Shaping a nanobody against an archaeal MazG domain

A phenylalanine on a helix, surrounded by other nonpolar side chains and flanked by glutamates, marked the site on the target, an archaeal MazG nucleotide pyrophosphohydrolase domain protein. All structures and binding effects described here were computed, and none was measured.

The target sequence was: MELERFQQEMAKRFAEFDRESGPFFLMTVLTAELGELAEAVKNDDPTGVSEELADLIFTAVSIANIYGINLSKALSEKYLDRNIKEISNEWKEPYLGKRAERL

The starting nanobody, numbered sequentially along its chain, was: QVQLQESGGGLVQAGGSLRLSCAASGYLSSRYPAGWYRQAPGKEREFVAAILDEAFTYYADSVKGRFTISRDNAKNTVYLQMNSLKPEDTAVYYCAAVPIKGYYPLYWGQGTQVTVSS

A model of the two together, with the target as the first chain:
């Protein structure tokens, strides 16, 4: 299943959950899922990693739906439609330039 | 199945304080996301505060600095300490929770009335 199609199905099925929860509560849920993923990685639990990654992505998609963000488009514009050198240089200019001066 | 029960609402003068409790029964993980929402007459339900633990809390701007969310995991209870209450805080307050595993659907309490008089 493609990401855009998954996101659309979630919007249909979970619109009420997203609206009732709101972005701040969903950030609390996302933080909890991140903690569960960290525990699964620490324990070298591949089944747990798979489950918590799915929960993490599900919650992130819920947040994206609240803001009306097309995730497939956002990911493509940020990481796939631009070459990685351009992205790295933009990140590097405002941040790593200062660190390089100190070294 | 999870049931949530709020308590501690009532009538209070502006500038006063109240402490709401939300006791959870049924199966929840040891660290469940929880929050408080409120609904004034004729308005939509709005977010007030959320907690995972002491390090991860969120507040609506309208209550930041006045309200404090906390929890006691041994009692499966979430609290909302409401200080410096204003008439605009008048609402039915609802607690909400999601178990970490299988966290859908969102569980709601029945609500407790808070009335702040001038």
């Amino acid at each position: 299943m493609e990401l855009e199609r998954f996101q659309q199905e979630m919007a249909k099925r979970f619109a009420e959950f997203d609206r009732e929860s709101g972005p701040f509560f969903l950030m609390t849920v996302l933080t909890a899922e991140l903690g569960e993923l960290a525990e699964a990685v620490k324990n070298d639990d591949p089944t747990g990693v798979s489950e918590e990654l799915a929960d993490l992505i599900f919650t992130a998609v819920s947040i994206a739906n609240i803001y009306g963000i097309n995730l497939s488009k956002a990911l493509s514009e940020k990481y796939l439609d631009r070459n990685i050198k351009e992205i790295s240089n933009e990140w590097k200019e405002p941040y790593l330039g200062k660190r390089a001066e100190r070294l | 199945q999870v049931q949530l029960q709020e308590s501690g609402g009532g009538l209070v003068q502006a500038g006063g304080s109240l402490r709401l409790s939300c006791a959870a029964s049924g199966y929840l993980s040891s660290r469940y996301p929880a929050g408080w929402y409120r609904q004034a007459p004729g308005k939509e339900r709005e977010f007030v505060a959320a907690i995972l633990d002491e390090a991860f809390t969120y507040y609506a701007d309208s209550v930041k600095g006045r309200f404090t969310i906390s929890r006691d995991n041994a009692k499966n209870t979430v609290y909302l300490q409401m200080n410096s209450l204003k008439p605009e805080d008048t609402a039915v307050y609802y607690c909400a929770a999601v178990p970490i595993k299988g966290y859908y659907p969102l569980y709601w309490g029945q609500g407790t009335q808070v009335t702040v008089s001038s």

That phenylalanine, target Phe25, initially lay against Pro33, Phe47, Ala50, Val98 and Leu106 of the nanobody. Each round altered the current lead, the best nanobody so far, and was compared with it.

The first round put glycine in place of Val98 in CDR3, and the variant was expected to be a weaker binder. Valine had rested on target Phe25, whereas the variant could not be placed reliably. Glycine probably removed useful nonpolar surface and loosened the loop.

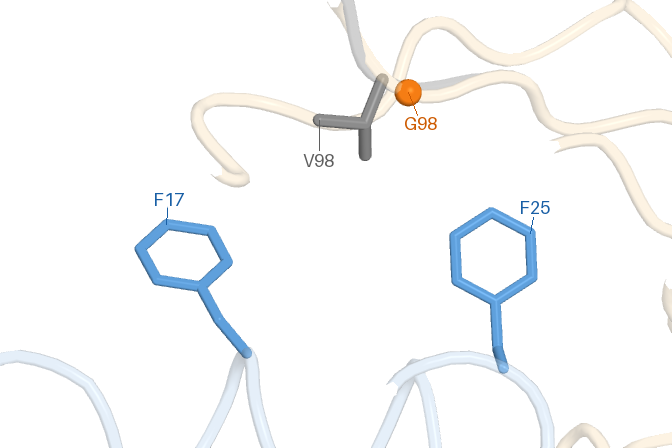
Glycine in place of Val98 near target Phe17 and Phe25, with the old side chain gray, the new orange and the target's residues blue. Here and below, any dashes link polar atoms that lie close in one sampled model; the text follows the consensus of the predictions, so the two can differ.

Glutamine in place of Tyr103, also in CDR3, left the prediction about level. Neither side chain made lasting contact with the target, and the lead stood.

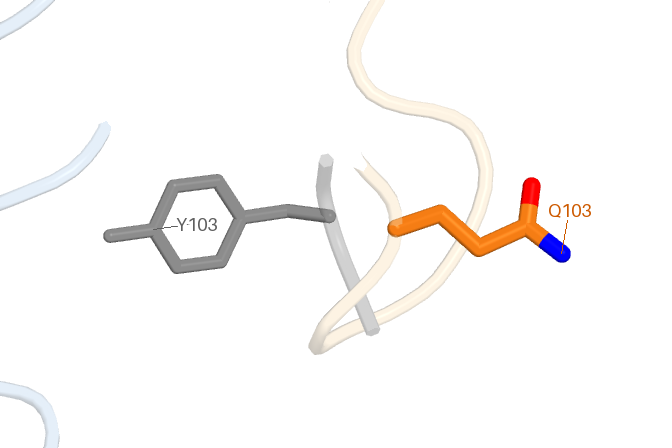
Glutamine in place of Tyr103, the old binder overlaid on the new pose, with no target residue near enough to draw.

Valine in place of Pro33 in CDR1, asparagine in place of Phe56 in CDR2 and arginine in place of Ile100 in CDR3 together came out ahead in the prediction. Valine kept proline's contacts with target Phe25, Thr28 and Val29, asparagine stayed on Thr31, and position 100 still had no steady partner. Nanobody Ala50 newly reached Thr28, but such similar contacts hardly explained the result. All three changes entered the lead.

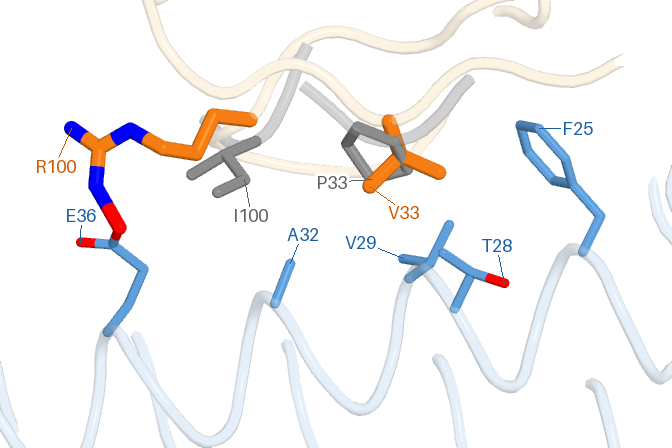
Valine in place of Pro33 and arginine in place of Ile100, with target Phe25, Thr28, Val29 and Glu36.

In CDR3, glutamate in place of Lys101, lysine in place of Tyr104 and phenylalanine in place of Leu106 gave a predicted loss. A salt bridge to target Glu52 gave way to a likely repulsion from Glu36. Lys104 paired with target Asp18 and Ser62, but neither it nor Phe106 retained the earlier packing on Phe17. Any of these could have contributed.

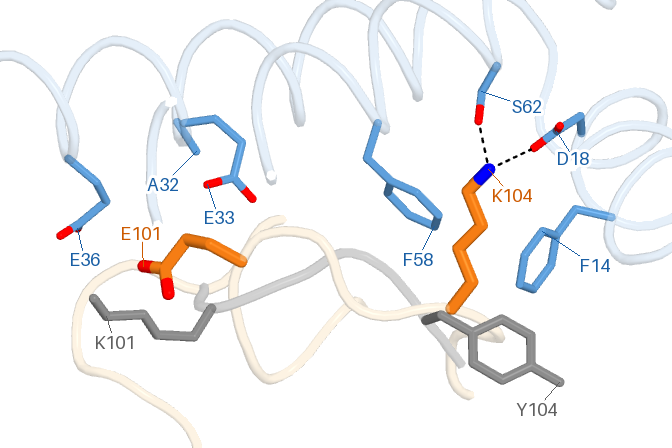
Lysine in place of Tyr104 and glutamate in place of Lys101, with target Phe14, Asp18, Glu36 and Ser62.

The next round combined serine in place of Gly35 in CDR1 with phenylalanine in place of both Ala50 and Tyr59 in CDR2, and fell far behind in the prediction. No dependable pose emerged. Gly35 had grazed target Phe25 and Ala50 had sat against Phe25 and Thr28, while Tyr59 had no steady contact, so crowding around Phe25 was a plausible cause.

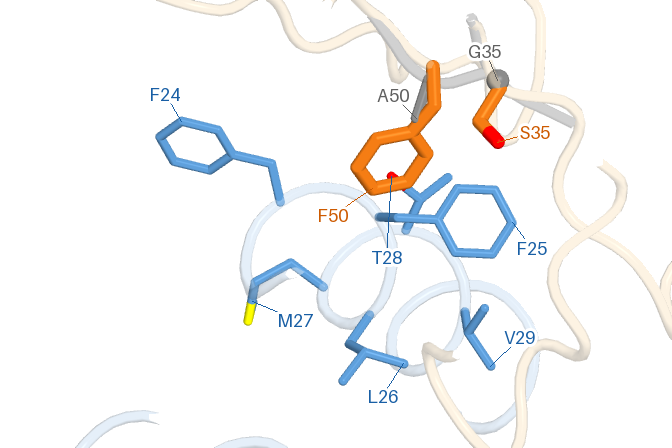
Phenylalanine in place of Ala50 and serine in place of Gly35, overlaid on the earlier pose near target Phe24, Phe25 and Thr28.

Asparagine in place of Tyr58 in CDR2, with aspartate in place of Tyr103, brought a large predicted loss. Tyr58 had lain on target Met27 and Thr28, and Tyr103 had no stable partner. The variant's placement was too uncertain to separate their roles, although added negative charge may have suited this acidic surface poorly.

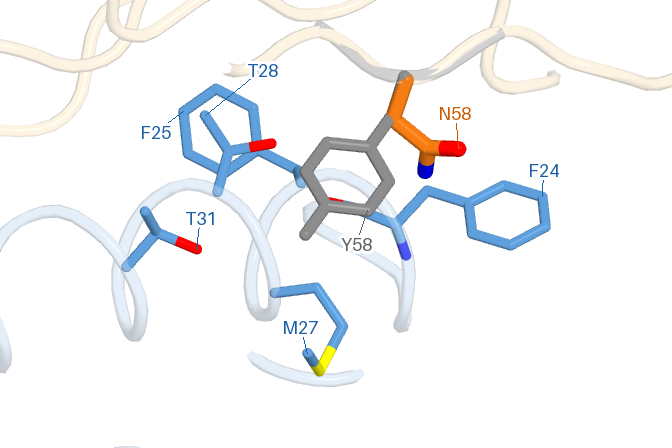
Asparagine in place of Tyr58, overlaid on the earlier pose near target Met27 and Thr28.

With lysine in place of Leu52 in CDR2, tryptophan in place of Tyr58 and aspartate in place of Val98, the nanobody was expected to be a much weaker binder. The old residues had covered target Thr31 and Ala32, Met27 and Thr28, and Phe25, respectively, and no convincing complex remained. Burying aspartate against Phe25 would presumably have been costly, though the changes were not separated.

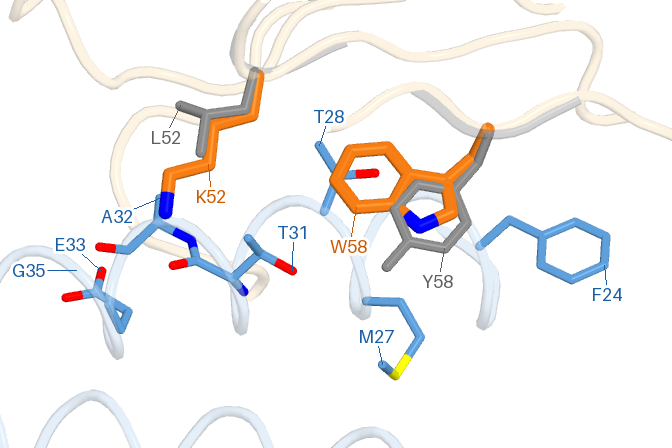
Tryptophan in place of Tyr58 and lysine in place of Leu52, overlaid on the earlier pose near target Met27, Thr28, Thr31 and Ala32.

Asparagine in place of Tyr58, leucine in place of Arg100 and arginine in place of Tyr104 made little predicted difference. Asn58 hydrogen-bonded to target Thr28, and Leu100 met Ala32. Arg104 traded packing on Phe14 and Phe17 for salt bridges to Glu33 and Asp55 and a hydrogen bond to Thr59, while nanobody Leu52 left Thr31. Gains and losses may have cancelled, and the lead was retained.

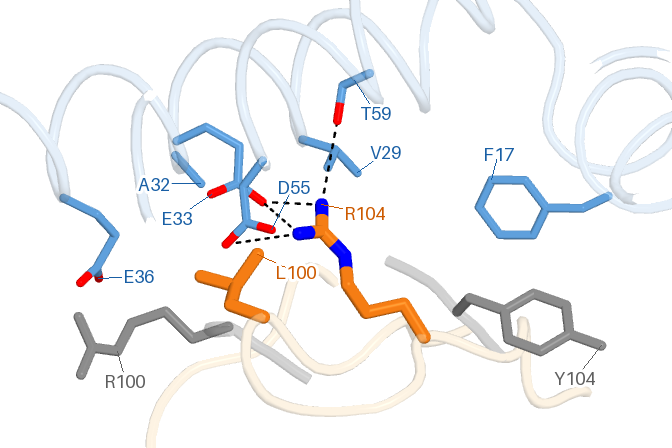
Arginine in place of Tyr104 and leucine in place of Arg100, with target Phe17, Ala32, Glu33, Asp55 and Thr59.

A related set, asparagine in place of Tyr58, methionine in place of Val98 and leucine in place of Arg100, came out far behind in the prediction. It yielded no trustworthy pose. Since the previous round had tolerated two of these changes, suspicion fell on flexible methionine beside target Phe25, though the absence of Arg104 could also have mattered.

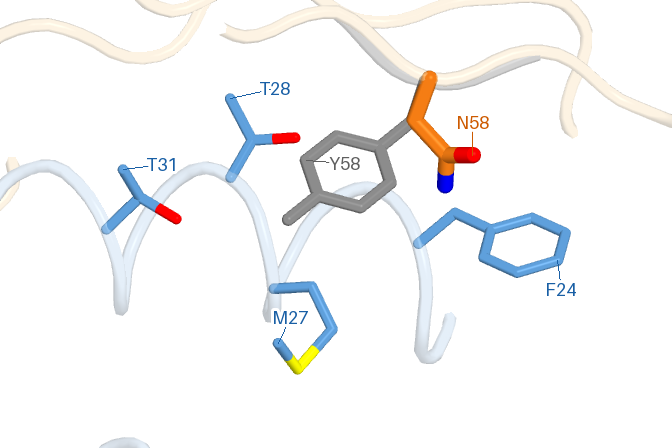
Asparagine in place of Tyr58, overlaid on the earlier pose beside target Phe24, Met27, Thr28 and Thr31.

The prediction scarcely moved with asparagine in place of Tyr59. This CDR2 position engaged the target in neither form, and the tyrosine stayed.

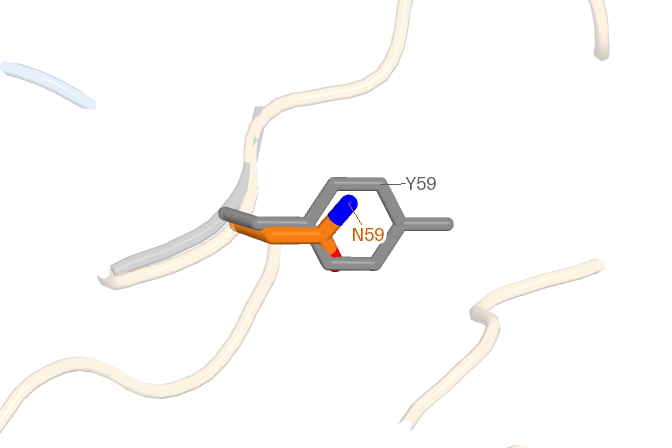
Asparagine in place of Tyr59, with no target residue close enough to show.

Glutamate in place of Gly35 caused a large predicted loss on its own. Glycine had only brushed target Phe25, and the variant found no reliable position. A long, charged side chain probably had neither room nor a polar partner there.

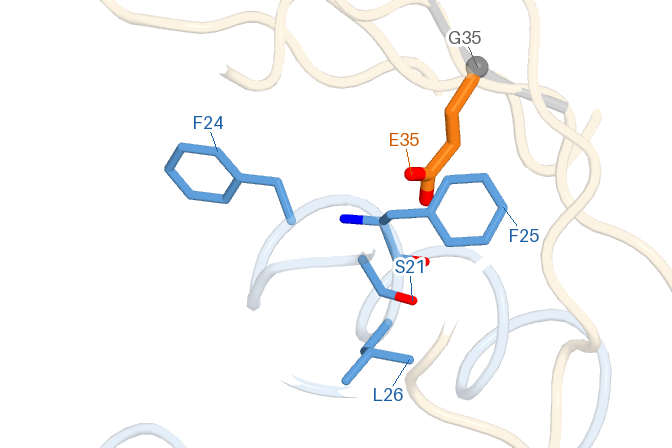
Glutamate in place of Gly35, overlaid on the earlier pose near target Ser21, Phe24, Phe25 and Leu26.

Asparagine in place of Tyr58, now alone, produced a predicted gain and joined the lead. Packing on target Met27 and Thr28 became a hydrogen bond to Thr28, and the nanobody's framework Trp108 formed another to Glu20. A small amide apparently suited the threonine, suggesting that the earlier losses involving Asn58 had depended on its companions.

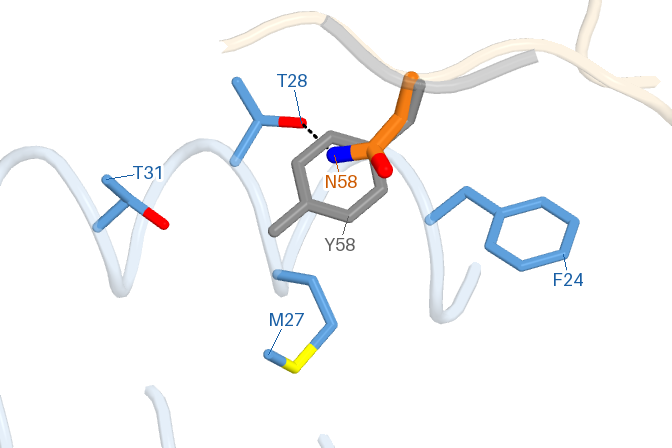
Asparagine in place of Tyr58, with target Met27 and Thr28.

Proline in place of Tyr104 was expected to make a much weaker binder. The tyrosine had packed against target Phe14 and Phe17, and the variant could not be positioned with confidence. In this version of CDR3, nothing seemed to compensate for the missing ring or the constrained backbone.

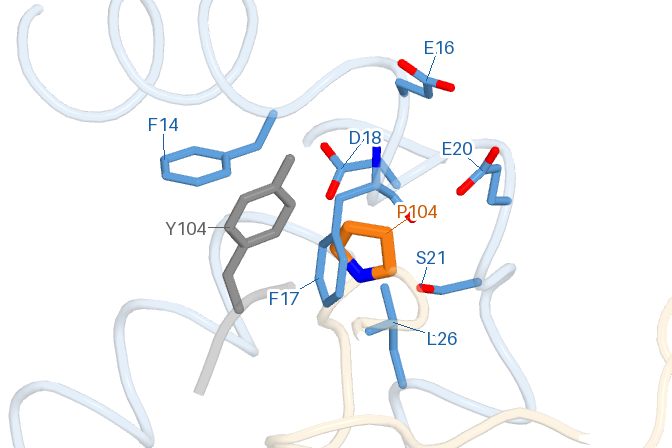
Proline in place of Tyr104, overlaid on the earlier pose near target Phe14 and Phe17.

Alanine in place of Leu52 and threonine in place of Pro105 in CDR3 came out ahead in the prediction, and both were carried forward. Leucine's packing on target Thr31 and Ala32 dwindled to a light touch on Thr28 and Ala32, while position 105 still only skimmed Phe17. Nanobody Asn56 gained a hydrogen bond to the Thr28 backbone and Tyr104 reached target Phe58, so the pair may have helped neighboring residues settle.

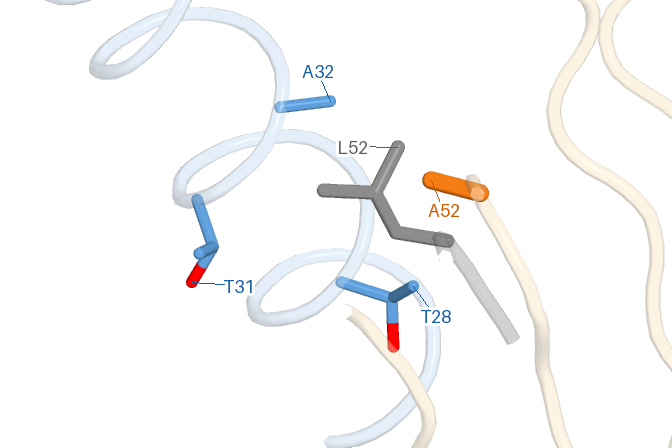
Alanine in place of Leu52, with target Thr28, Thr31 and Ala32.

Isoleucine in place of Arg31 in CDR1, threonine in place of Val98 and phenylalanine in place of Tyr104 finished about even in the prediction and were not kept. Position 31 lost its salt bridges to target Glu36 and Glu39, and position 98 held Phe25 but left Phe17. Possibly in compensation, Phe104 added target Phe14 and Phe17 to the Phe58 contact, and nanobody Lys101 paired with Asp55.

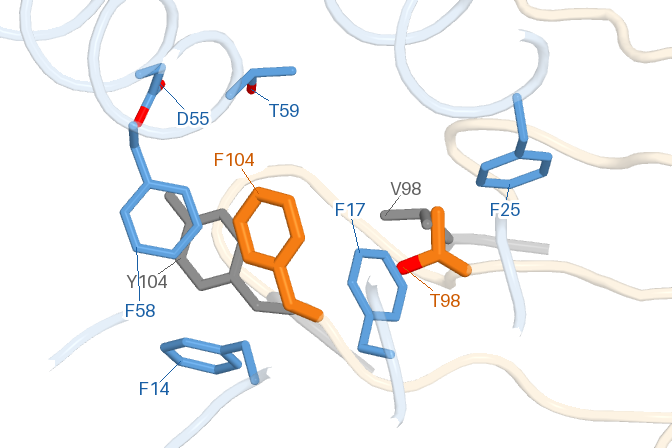
Phenylalanine in place of Tyr104 and threonine in place of Val98, with target Phe14, Phe17, Phe25 and Phe58.

A predicted loss followed from glutamine in place of Ala52 with phenylalanine in place of Asn56. Gln52 leaned on target Ala32 and Phe56 on Thr28 and Thr31, but the hydrogen bond to the Thr28 backbone disappeared. Added bulk seemed a poor substitute for it.

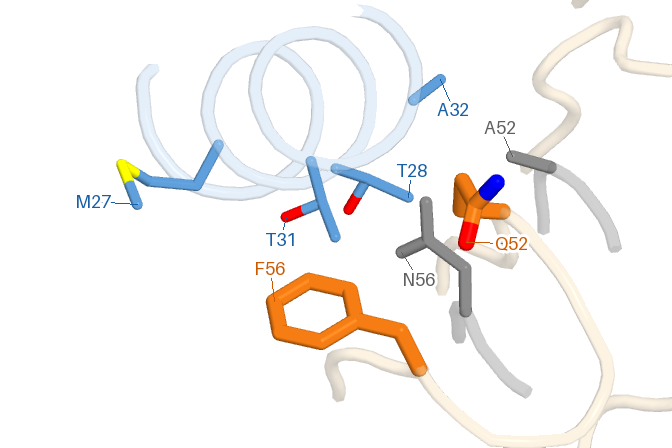
Phenylalanine in place of Asn56 and glutamine in place of Ala52, with target Thr28, Thr31 and Ala32.

Arginine in place of Lys101 had essentially no predicted effect. Both formed salt bridges with target Glu36 and Glu52, so either positive charge appeared to serve, and lysine remained.

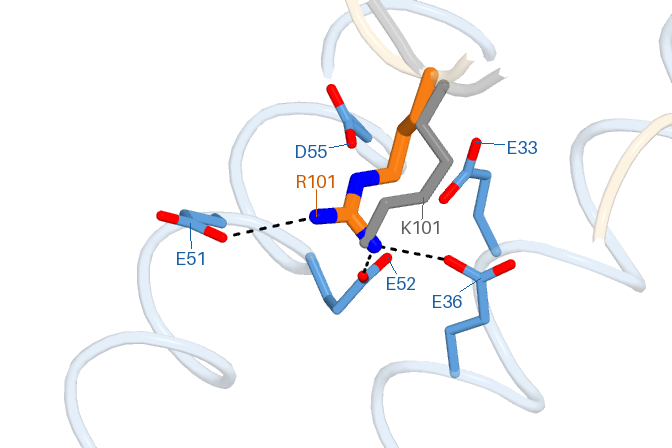
Arginine in place of Lys101, with target Glu36 and Glu52.

With leucine in place of Ile51 in CDR2, phenylalanine in place of Val98 and proline in place of Tyr104, the variant was expected to be a stronger binder and became the lead. Position 51 remained marginal to target Thr28. Phe98 added Val29 to valine's contacts with Phe17 and Phe25, and Pro104 fitted against target Phe14 as well as Phe58. Nanobody Asn56 moved its hydrogen bond to Thr31, while Lys101 lost Glu52. The ring at 98 may have compensated for the one removed at 104, although the lead had also changed since proline was tried alone.

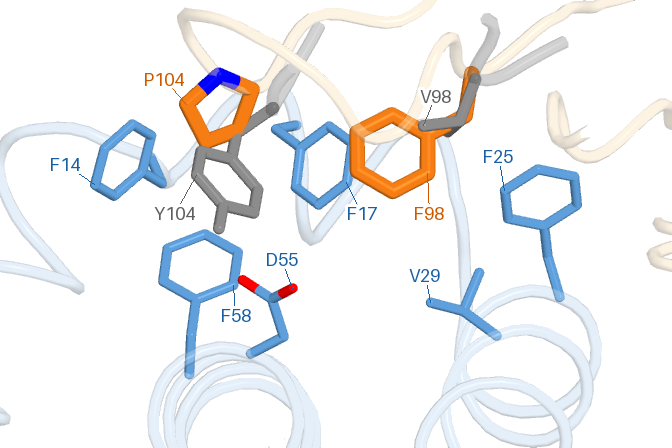
Proline in place of Tyr104 and phenylalanine in place of Val98, with target Phe14, Phe17, Phe25, Val29 and Phe58.

Leucine in place of Asn58 and glutamate in place of Leu106 led to a large predicted loss. Leu58 touched target Phe24 but could not hydrogen-bond to Thr28. Glu106 met Phe17 and bonded to Ser21, giving up leucine's packing on Glu20 and Phe25. New contacts from nanobody Val33 and Arg100 apparently did not repay these losses.

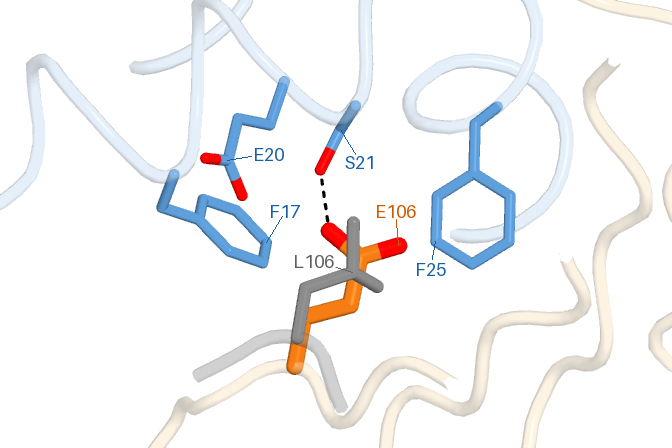
Glutamate in place of Leu106, with target Phe17, Glu20, Ser21 and Phe25.

The best design overall was the lead that acquired Leu51, Phe98 and Pro104, retaining Val33, Ala52, Asn56, Asn58, Arg100 and Thr105 from earlier rounds. It had a confidently modelled interface and was expected to be a far stronger binder than the starting nanobody.

Its sequence was: QVQLQESGGGLVQAGGSLRLSCAASGYLSSRYVAGWYRQAPGKEREFVAALADEANTNYADSVKGRFTISRDNAKNTVYLQMNSLKPEDTAVYYCAAFPRKGYPTLYWGQGTQVTVSS

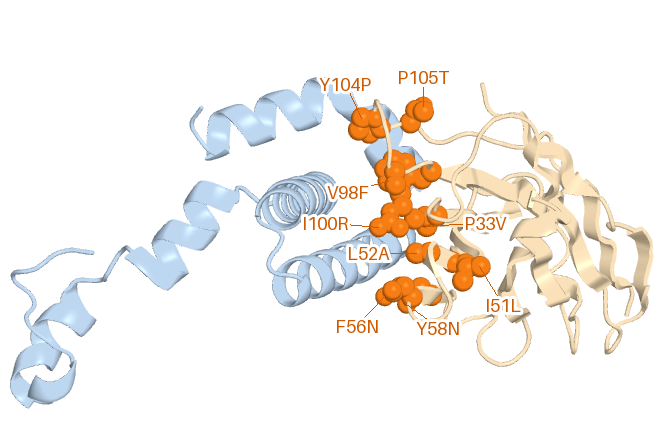
The final complex, with the target pale blue, the nanobody pale orange and side chains that differ from the start as orange spheres.

The predictions favored a nonpolar enclosure for target Phe25, built from nanobody Val33, Tyr37, Phe47, Ala50, Phe98 and Leu106, with glycine left at 35. Phe98 and Pro104 extended this packing over target Phe14, Phe17 and Phe58, though proline fared well only with accompanying changes. Along target Thr28 and Thr31, the preference was for hydrogen-bonding asparagines at 56 and 58 beside a small residue at 52. Positive side chains suited the acidic flank, where nanobody Arg31 and Arg100 finally paired with Glu36, and Arg100 also with Glu33. The predictions argued against glycine at 98, crowding at 35 or 50, and added acidic residues near Phe25 or the target's glutamates, although much of that evidence came from combined changes.